Mutating an antibody Fv against a DUF5082 family protein

The binder covers a helical surface on a DUF5082 family protein from Enterococcus faecalis, where arginines, glutamates and glutamines lie among leucines and isoleucines. All structures and binding effects here are computed, not measured.

Target: MDQKIRELEKAIRELSREILSIHQLKSTVSSQLKSISGSNFKGTRRNKYNEKVRKVDSDLSKYATKNQENLQTFQRKLSNLQEEAQREAMTISSLNSQISALLSIAMSLDS

Starting Fv: VH: QVQLQQSRAELARPGASVKMSCKASGYTFTISTMQWVKQRPGQALEWIGYIDPKDGETKNNQKFKDKATLTADKSSSTAYMQLSSLTSDDSAVYYCARQFLGFGYWGQGTTLTVSS VL: DIVLTQSPAILSVTPGDSVSLSCRASQSVREFVHWYQQRSHESPRLLITYADDRFSGIPSRFSGNGSGTDFTLNINSVETEDFGMYFCQQDRYLPSTFGGGTKLEIK

A model of the two together, with the target as the first chain:
């Protein structure tokens, strides 16, 4: 249980860094798109540049979406594993309390 | 540009129920959980729970399991929180937040006032 | 539930000062701590994710460090827009919990 949780935490951390990096790149690409006017007939070369920037932006969006979906899956698995671990700990604590109570009763009977 | 638009301030009587909304835009609604947070004046933020819009699964803080019900509508990209059996302790600002590397994006908050 | 204890509760400074805000967890949360800023009458804003990574669009004067139980938010050369509340959050364990906050105010 603890080893699975640690491996999943490591994977979440690594994936979150990757997603943050993609998000920063996408912000840069989006700034390029905002700075460009598409209304200039002299801008045939500018229109081809804009198409390439839009393609890169689209590809980054697809990659970001896939990585975010994976991160959400891992976070859901982690939450489920941690809830399971908490329930198991509560069960052990309850059993320990029952054992202590029985030992107290046995000791009082011997006295 | 990610935006979370929350519903208007609510005024309610003790014992009533309210349902507030959080409309998401600027991202694919189903790729992130929607988180809900309570903030009473002068107090710490409290995590209420989340809903995963992809399949409707929720996780709730035990403190709120009988108080808050979380739902989502994929077709409108809107998350909802219903608060039941209201008391004055439920008077607070309630935020929705998108899980993205922590709570990366927050709604503007919905103020709930419960008064007799 | 994991308790996050923030200190100091109030930090009075002059613009240009550098400050450090503390967040201490009641048990290890490894690096699963996030830092938020909340200005008066505003929603919280994510500053630092996973203890030491700056969220997108956050000025470089903000930095974080720590792991386990002790976490720090650093603000180098405080600007007038930085005054407000700062919260830490852990999300290693359910329920996720927040610290009580540190108020950064102008001296």
């Amino acid at each position: 249980m603890d080893q699975k949780i640690r491996e999943l935490e490591k994977a979440i951390r690594e994936l979150s860094r990757e997603i943050l990096s993609i998000h920063q790149l996408k912000s840069t690409v989006s700034s390029q798109l905002k700075s460009i006017s598409g209304s200039n007939f002299k801008g045939t070369r500018r229109n081809k540049y804009n198409e390439k920037v839009r393609k890169v932006d689209s590809d980054l969006s697809k990659y970001a979406t896939k990585n975010q979906e994976n991160l959400q899956t891992f976070q859901r698995k982690l939450s489920n594993l941690q809830e399971e671990a908490q329930r198991e700990a509560m069960t052990i604590s309850s059993l320990n309390s029952q054992i202590s109570a029985l030992l107290s009763i046995a000791m009082s009977l011997d006295s | 540009q990610v935006q979370l638009q929350q519903s208007r301030a609510e005024l309610a009587r003790p014992g009533a129920s309210v349902k507030m909304s959080c409309k998401a835009s600027g991202y694919t609604f189903t790729i992130s959980t929607m988180q809900w947070v309570k903030q009473r004046p002068g107090q710490a933020l409290e995590w209420i729970g989340y809903i995963d819009p992809k399949d409707g699964e929720t996780k709730n803080n035990q403190k709120f399991k009988d108080k808050a019900t979380l739902t989502a509508d994929k077709s409108s990209s809107t998350a909802y929180m219903q608060l039941s059996s209201l008391t004055s302790d439920d008077s607070a600002v309630y935020y929705c937040a998108r899980q993205f590397l922590g709570f990366g994006y927050w709604g503007q908050g919905t103020t709930l006032t419960v008064s007799s | 539930d994991i308790v996050l204890t923030q200190s100091p509760a109030i930090l009075s400074v002059t613009p240009g000062d550098s400050v450090s805000l503390s967040c201490r967890a009641s048990q290890s949360v490894r690096e699963f701590v996030h830092w938020y800023q909340q200005r008066s009458h505003e929603s919280p804003r994510l500053l630092i994710t996973y203890a030491d990574d700056r969220f997108s669009g956050i000025p470089s004067r903000f930095s974080g460090n720590g792991s386990g139980t002790d976490f720090t938010l650093n603000i180098n050369s405080v600007e007038t827009e930085d005054f407000g509340m700062y919260f830490c959050q852990q999300d290693r364990y359910l329920p996720s919990t927040f610290g009580g906050g540190t108020k950064l105010e102008i001296k």

H: and L: mark the binder's heavy and light chains, and target residues have no prefix. Numbering is sequential along each chain, not by an antibody scheme. Each step is compared with the parent sequence, the best design so far.

1. Q: H:I31 packs against T65, Q68 and E69, while L:L94 grazes S79 and E83. Do H:I31S and L:L94Q leave predicted affinity intact? A: No, predicted affinity actually increases, and both enter the parent sequence. The serine only brushes the target, and the glutamine hydrogen-bonds to S79. Polar side chains may suit these polar surroundings, though neither mutation is tested alone.

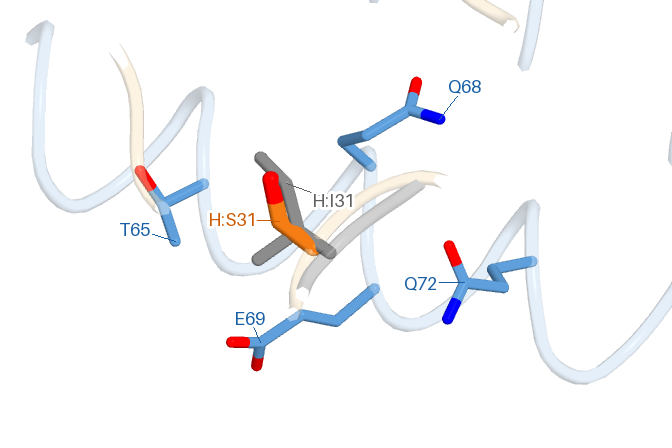
H:I31S near T65, Q68, E69 and Q72, with the old side chain gray, the new orange and target residues blue. Dashes in these pictures mark polar contacts in a single prediction; the text counts only contacts that most of the models share.

2. Q: H:L101 rests on S16, I19 and L20, and L:Q94 bonds to S79. True or false: H:L101V with L:Q94L makes a weaker predicted binder. A: False; modelled binding barely shifts, and the parent sequence stays. Contact with I19 and the S79 bond disappear, so both may be dispensable, or offset by new light-chain salt bridges to R13 and R17.

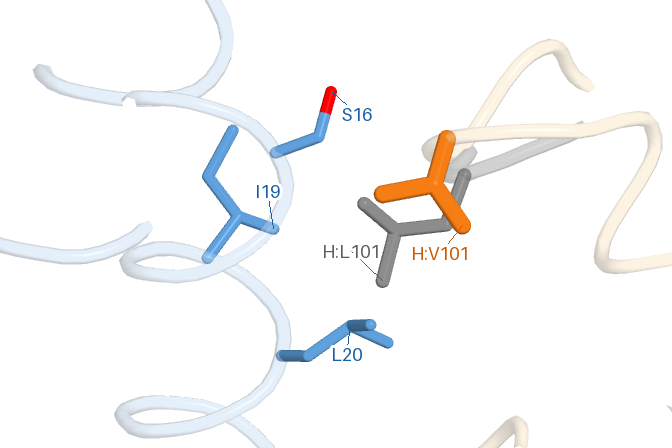
H:L101V beside S16, I19 and L20.

3. Q: H:E57 lies against R76 and forms a salt bridge with it. True or false: H:E57V would cost some predicted binding. A: False; computed binding is retained, though the mutation is not kept. Valine still touches R76. The bridge seems expendable, perhaps because H:D52 and H:D55 also pair with that arginine.

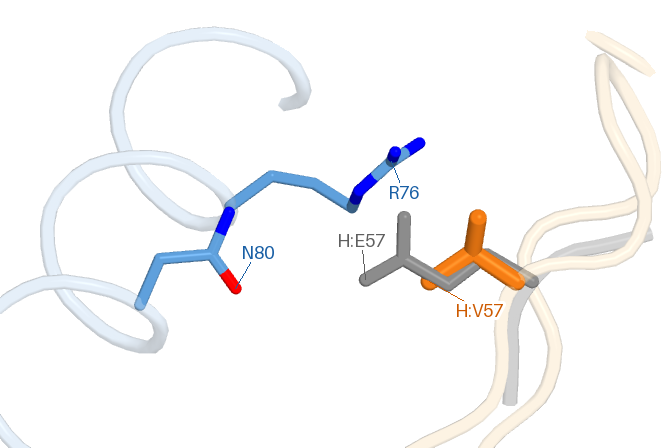
H:E57V beside R76 and N80.

4. Q: H:S32, in CDR-H1, hydrogen-bonds to Q68 and, through its backbone, to Q72. Is H:S32L likely to strengthen binding? A: No, predicted binding is far weaker, and the mutation is dropped. No reliable pose emerges. Leucine lacks the hydroxyl and may be too bulky here.

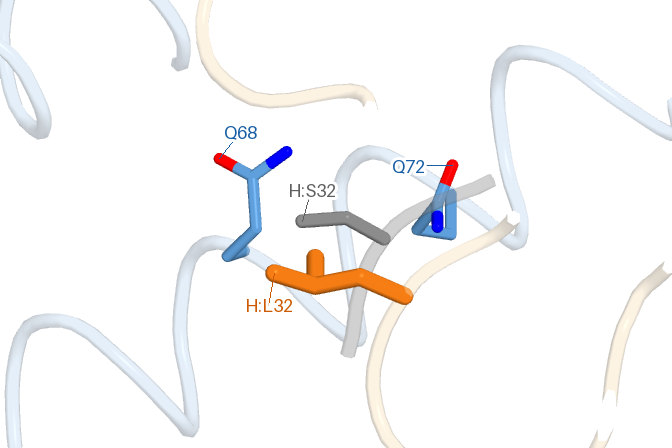
H:S32L beside Q68 and Q72.

5. Q: L:Y50, in CDR-L2, leans on R13 and S16. So if I introduce L:Y50N, does predicted binding go down? A: No, it is predicted to hold steady, and the parent sequence stands. Asparagine loses S16 but still touches R13 and adds a backbone hydrogen bond to it. That bond and a new bridge from L:D52 to R17 may compensate for the ring.

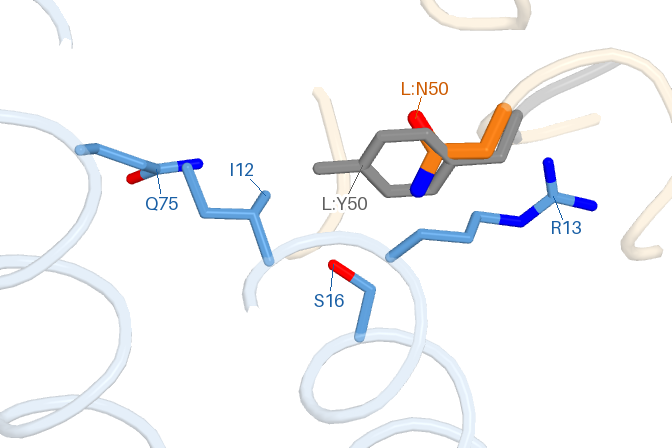
L:Y50N among I12, R13, S16 and Q75.

6. Q: H:F100, in CDR-H3, contacts I19, H23 and Q68. What is your verdict on H:F100Q: a help, a hindrance or neither? A: A hindrance to predicted binding, so phenylalanine stays. Glutamine keeps Q68 and hydrogen-bonds to H23 but loses I19, while H:Y105 and L:S56 lose contacts with H23. An amide probably covers this partly hydrophobic patch less well than a ring.

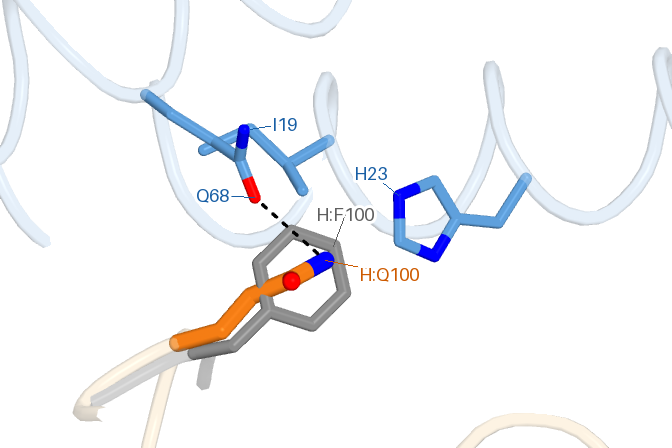
H:F100Q beside I19, H23 and Q68.

7. Q: H:E57, in CDR-H2, still pairs with R76. Does H:E57F leave predicted affinity intact? A: No, computed affinity rises, and the mutation joins the parent sequence. Phenylalanine lies against R76, H:K54 gains a bridge to E69, and H:D52 loses some packing. Since valine is neutral here, the gain probably reflects a broad ring against arginine's flat guanidinium group more than removal of the charge.

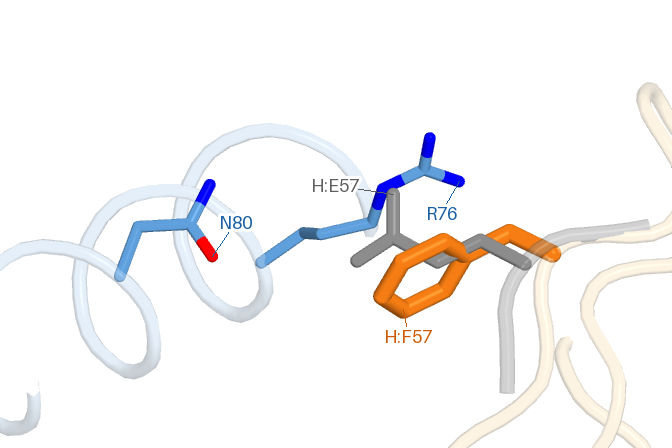
H:E57F beside R76 and N80.

8. Q: H:S31 skims T65, Q68, E69 and Q72, and L:Y50 rests on R13 and S16. True or false: H:S31I with L:Y50L makes a weaker predicted binder. A: True, modelled binding weakens, and neither is kept. Isoleucine engages Q68 through packing and a backbone bond, but leucine hardly reaches the target. H:T28 also loses its packing on T65, and H:K54 its bridge to E69. Either mutation could be responsible.

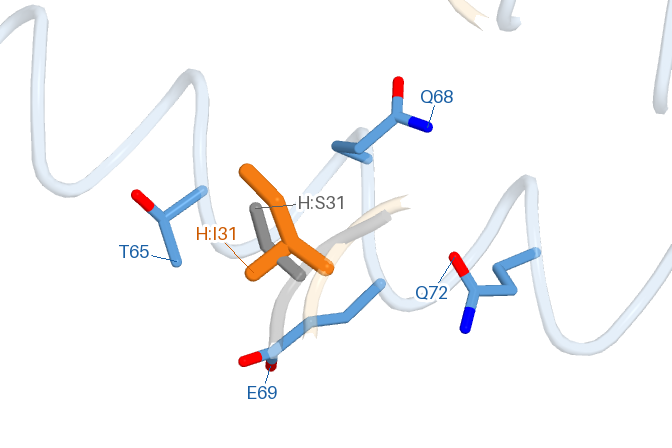
H:S31I among T65, Q68, E69 and Q72.

9. Q: H:L101 touches S16, I19 and L20, L:E31 touches R13, L:D52 bridges to R13, and L:R92 bridges to E9 with a backbone bond to Q82. True or false: H:L101A, L:E31Y, L:D52S and L:R92Y would cost some predicted binding. A: False; the design gains predicted binding and becomes the parent sequence. Both tyrosines pack against E9 and hydrogen-bond to it, L:Y31 to its backbone. L:Y31 retains R13, L:Y92 retains Q82, and L:S52 hydrogen-bonds to R13. Alanine makes little contact, while H:F100 now reaches S16 and L20. Tyrosine's mix of ring and hydroxyl may suit this charged surface, but no single mutation can claim the gain.

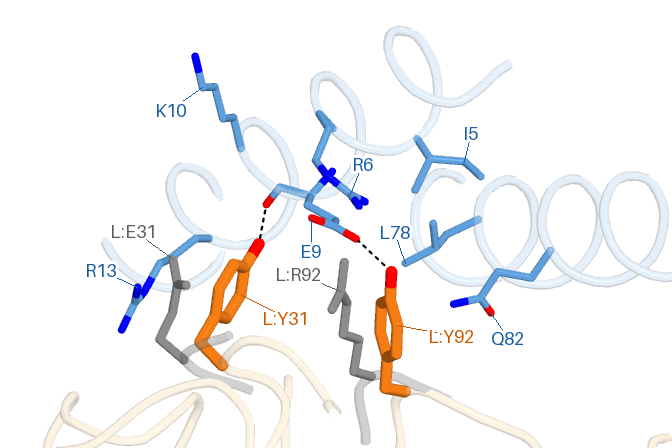
L:R92Y and L:E31Y near E9, R13, L78 and Q82.

10. Q: H:F100 covers S16, I19 and L20, with a backbone bond to Q68, and L:F55 touches L20. Are H:F100E and L:F55Y likely to strengthen binding? A: No, they are predicted to weaken it greatly and are discarded. The pose shifts, leaving glutamate only a backbone bond to Q75, while tyrosine keeps L20. A charge facing hydrophobic side chains is the likelier cause.

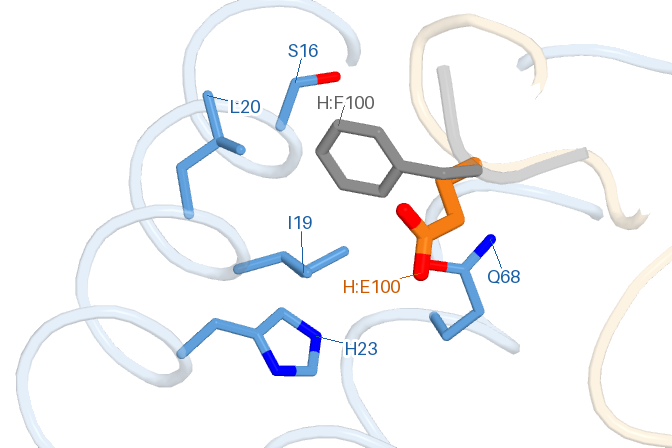
H:F100E among S16, I19, L20, H23 and Q68.

11. Q: H:S31 touches E69; H:D52 bonds to Q72 and R76; L:Y31 contacts E9 and R13; L:Y50 contacts I12, R13, S16 and Q75. If I introduce H:S31G, H:D52S, L:Y31K and L:Y50M, does predicted binding go down? A: Yes, computed binding drops, and the parent sequence stays. Glycine's backbone bonds to Q72, and serine hydrogen-bonds to Q72 and R76 without a salt bridge. Lysine and methionine touch only R13. Reduced light-chain coverage may contribute, though the effects cannot be separated.

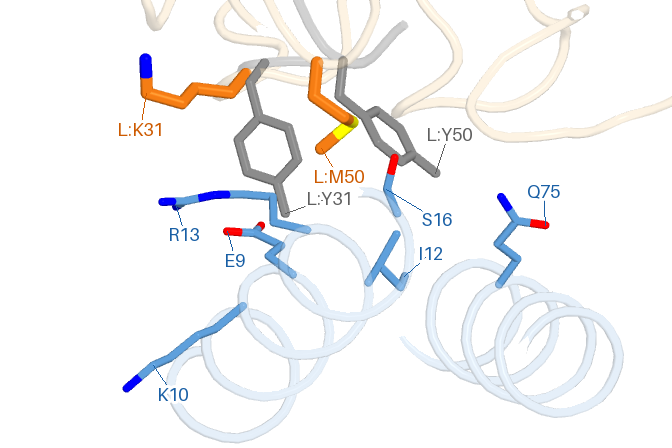
L:Y50M and L:Y31K near E9, I12, R13, S16 and Q75.

12. Q: H:F100 sits on S16, I19 and L20, while H:G104 has no lasting target contact. Are H:F100E and H:G104T a help, a hindrance or neither? A: A severe hindrance to predicted binding, and both are dropped. The binder cannot be placed with confidence. Glutamate is again suspect, although replacing glycine could also distort CDR-H3.

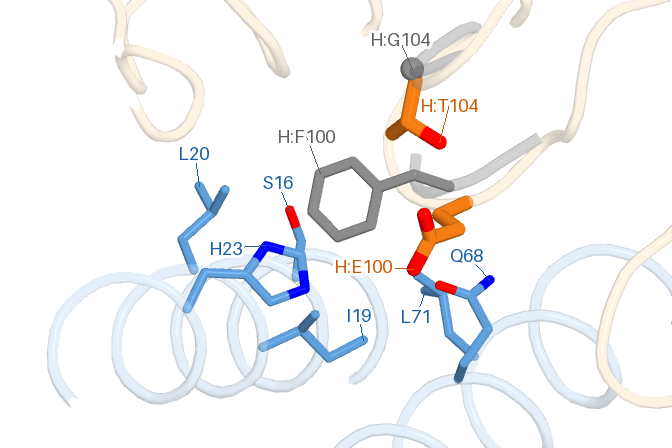
H:F100E and H:G104T, overlaid on the parent's pose, near S16, I19, L20 and Q68.

13. Q: H:T33 touches Q72, and L:F55 touches L20. Do H:T33S and L:F55Y leave predicted affinity intact? A: Yes, modelled affinity is intact, and the parent sequence is unchanged. Serine only grazes Q72, and tyrosine preserves the ring against L20. This tolerance points to H:F100E as the problem in step 10.

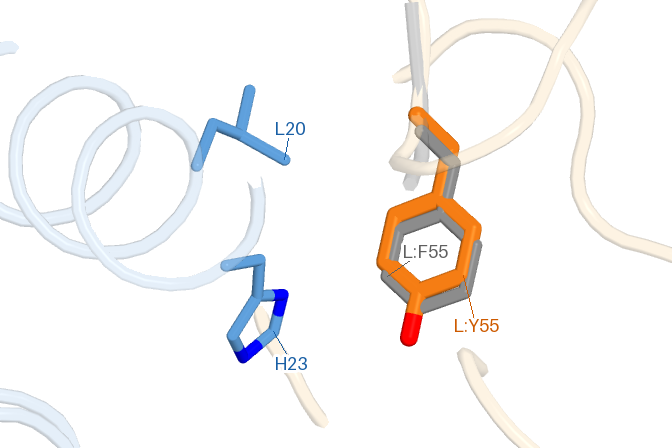
L:F55Y beside L20 and H23.

14. Q: H:T28 touches T65, L:F32 rests on E9 and L78, L:S52 bonds to R13, and L:Y93 brushes Q82. True or false: H:T28S, L:F32W, L:S52D and L:Y93P make a weaker predicted binder. A: True, it is predicted to be much weaker, and none is kept. Tryptophan adds I12 and aspartate bridges to R13 and R17, while serine and proline make little or no contact. H:F100 loses S16 and its Q68 bond. These mixed changes do not explain so large a fall; proline may strain CDR-L3, or tryptophan may crowd its site.

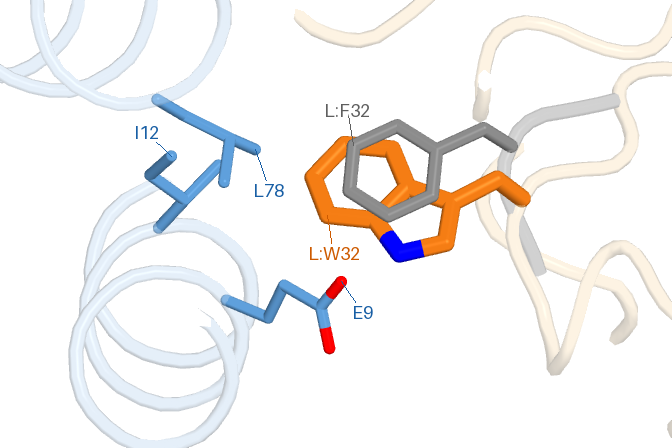
L:F32W beside E9, I12 and L78.

15. Q: H:M34 makes no persistent target contact, and H:F100 covers S16, I19 and L20. True or false: H:M34I with H:F100E would cost some predicted binding. A: True, much of the computed binding is lost, and both are rejected. Isoleucine stays off the target, the pose moves, and glutamate makes only a backbone bond to Q75. Every variant with H:F100E fares badly, which implicates it without isolating it.

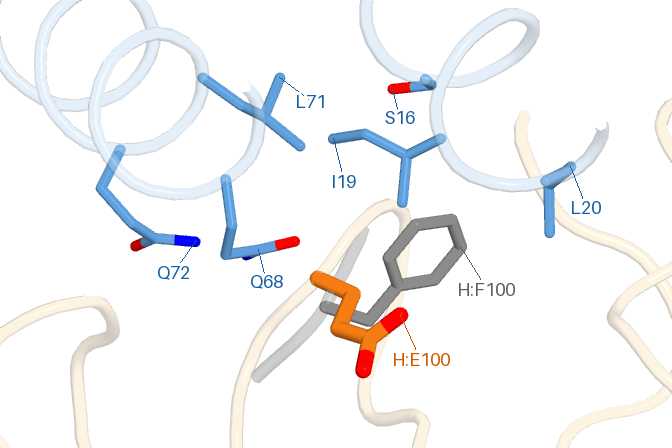
H:F100E among S16, I19, L20, Q68, L71 and Q72.

16. Q: In CDR-L1, L:R30 bridges to E9 but lies against the like-charged R6, and L:F32 touches E9 and L78. Are L:R30D and L:F32L likely to strengthen binding? A: No, predicted binding falls sharply, and neither is kept. There is no dependable pose to inspect. Aspartate might attract R6 yet repel E9, and leucine may fill the ring's space poorly.

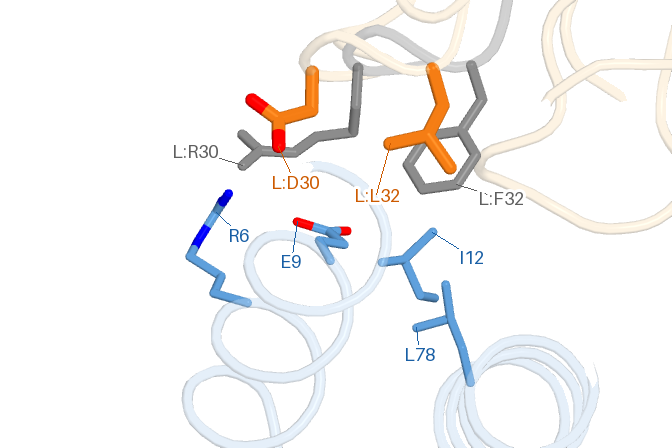
L:R30D and L:F32L near R6, E9, I12 and L78.

17. Q: L:S96, in CDR-L3, has no stable target contact. So if I introduce L:S96Y, does predicted binding go down? A: No, modelled binding holds steady, and the parent sequence stays. Some contacts rearrange elsewhere, but tyrosine does not engage the target either, which probably explains the tolerance.

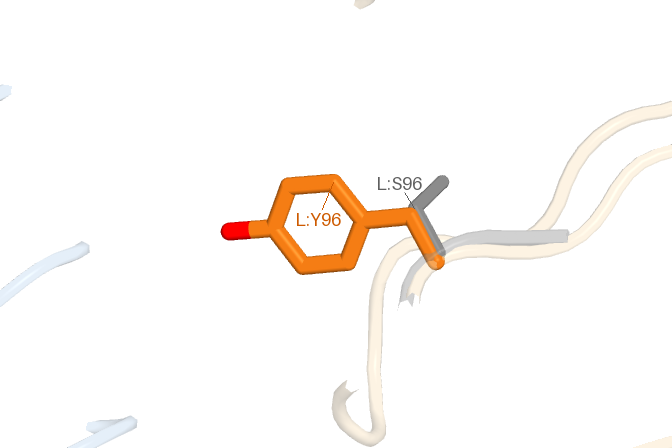
L:S96Y, with no target residue near enough to draw.

The best design comes from step 9 and carries H:I31S, H:E57F, H:L101A, L:E31Y, L:D52S, L:R92Y and L:L94Q. It is predicted to bind far better than the starting Fv, with moderate confidence in its modelled interface.

Final Fv: VH: QVQLQQSRAELARPGASVKMSCKASGYTFTSSTMQWVKQRPGQALEWIGYIDPKDGFTKNNQKFKDKATLTADKSSSTAYMQLSSLTSDDSAVYYCARQFAGFGYWGQGTTLTVSS VL: DIVLTQSPAILSVTPGDSVSLSCRASQSVRYFVHWYQQRSHESPRLLITYASDRFSGIPSRFSGNGSGTDFTLNINSVETEDFGMYFCQQDYYQPSTFGGGTKLEIK

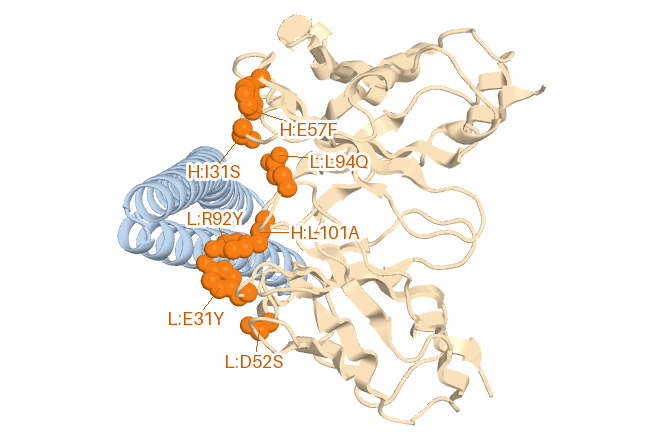
The final complex, with the target pale blue, the binder pale orange and side chains that differ from the start as orange spheres.

Against this target, the predictions favor aromatic rings surrounded by polar contacts. The clearest cases are phenylalanine at H:100, over I19 and L20, and at H:57, against R76, which H:D52 and H:D55 also engage. Beside Q68, they favor a small polar residue such as H:S32.

Evidence from combined mutations supports serine at H:31, tyrosines at L:31 and L:92 around E9, serine at L:52 by R13, and keeping L:R30 with L:F32. L:Y50 makes broad contact, although asparagine is tolerated in an earlier parent sequence, and H:101 can be small.

The predictions argue against glutamine or glutamate at H:100 and leucine at H:32. Leucine or methionine at L:50, replacements for L:F32 and proline at L:93 also deserve caution, though each appears only alongside other mutations. Extra salt bridges alone do not reliably improve predicted binding.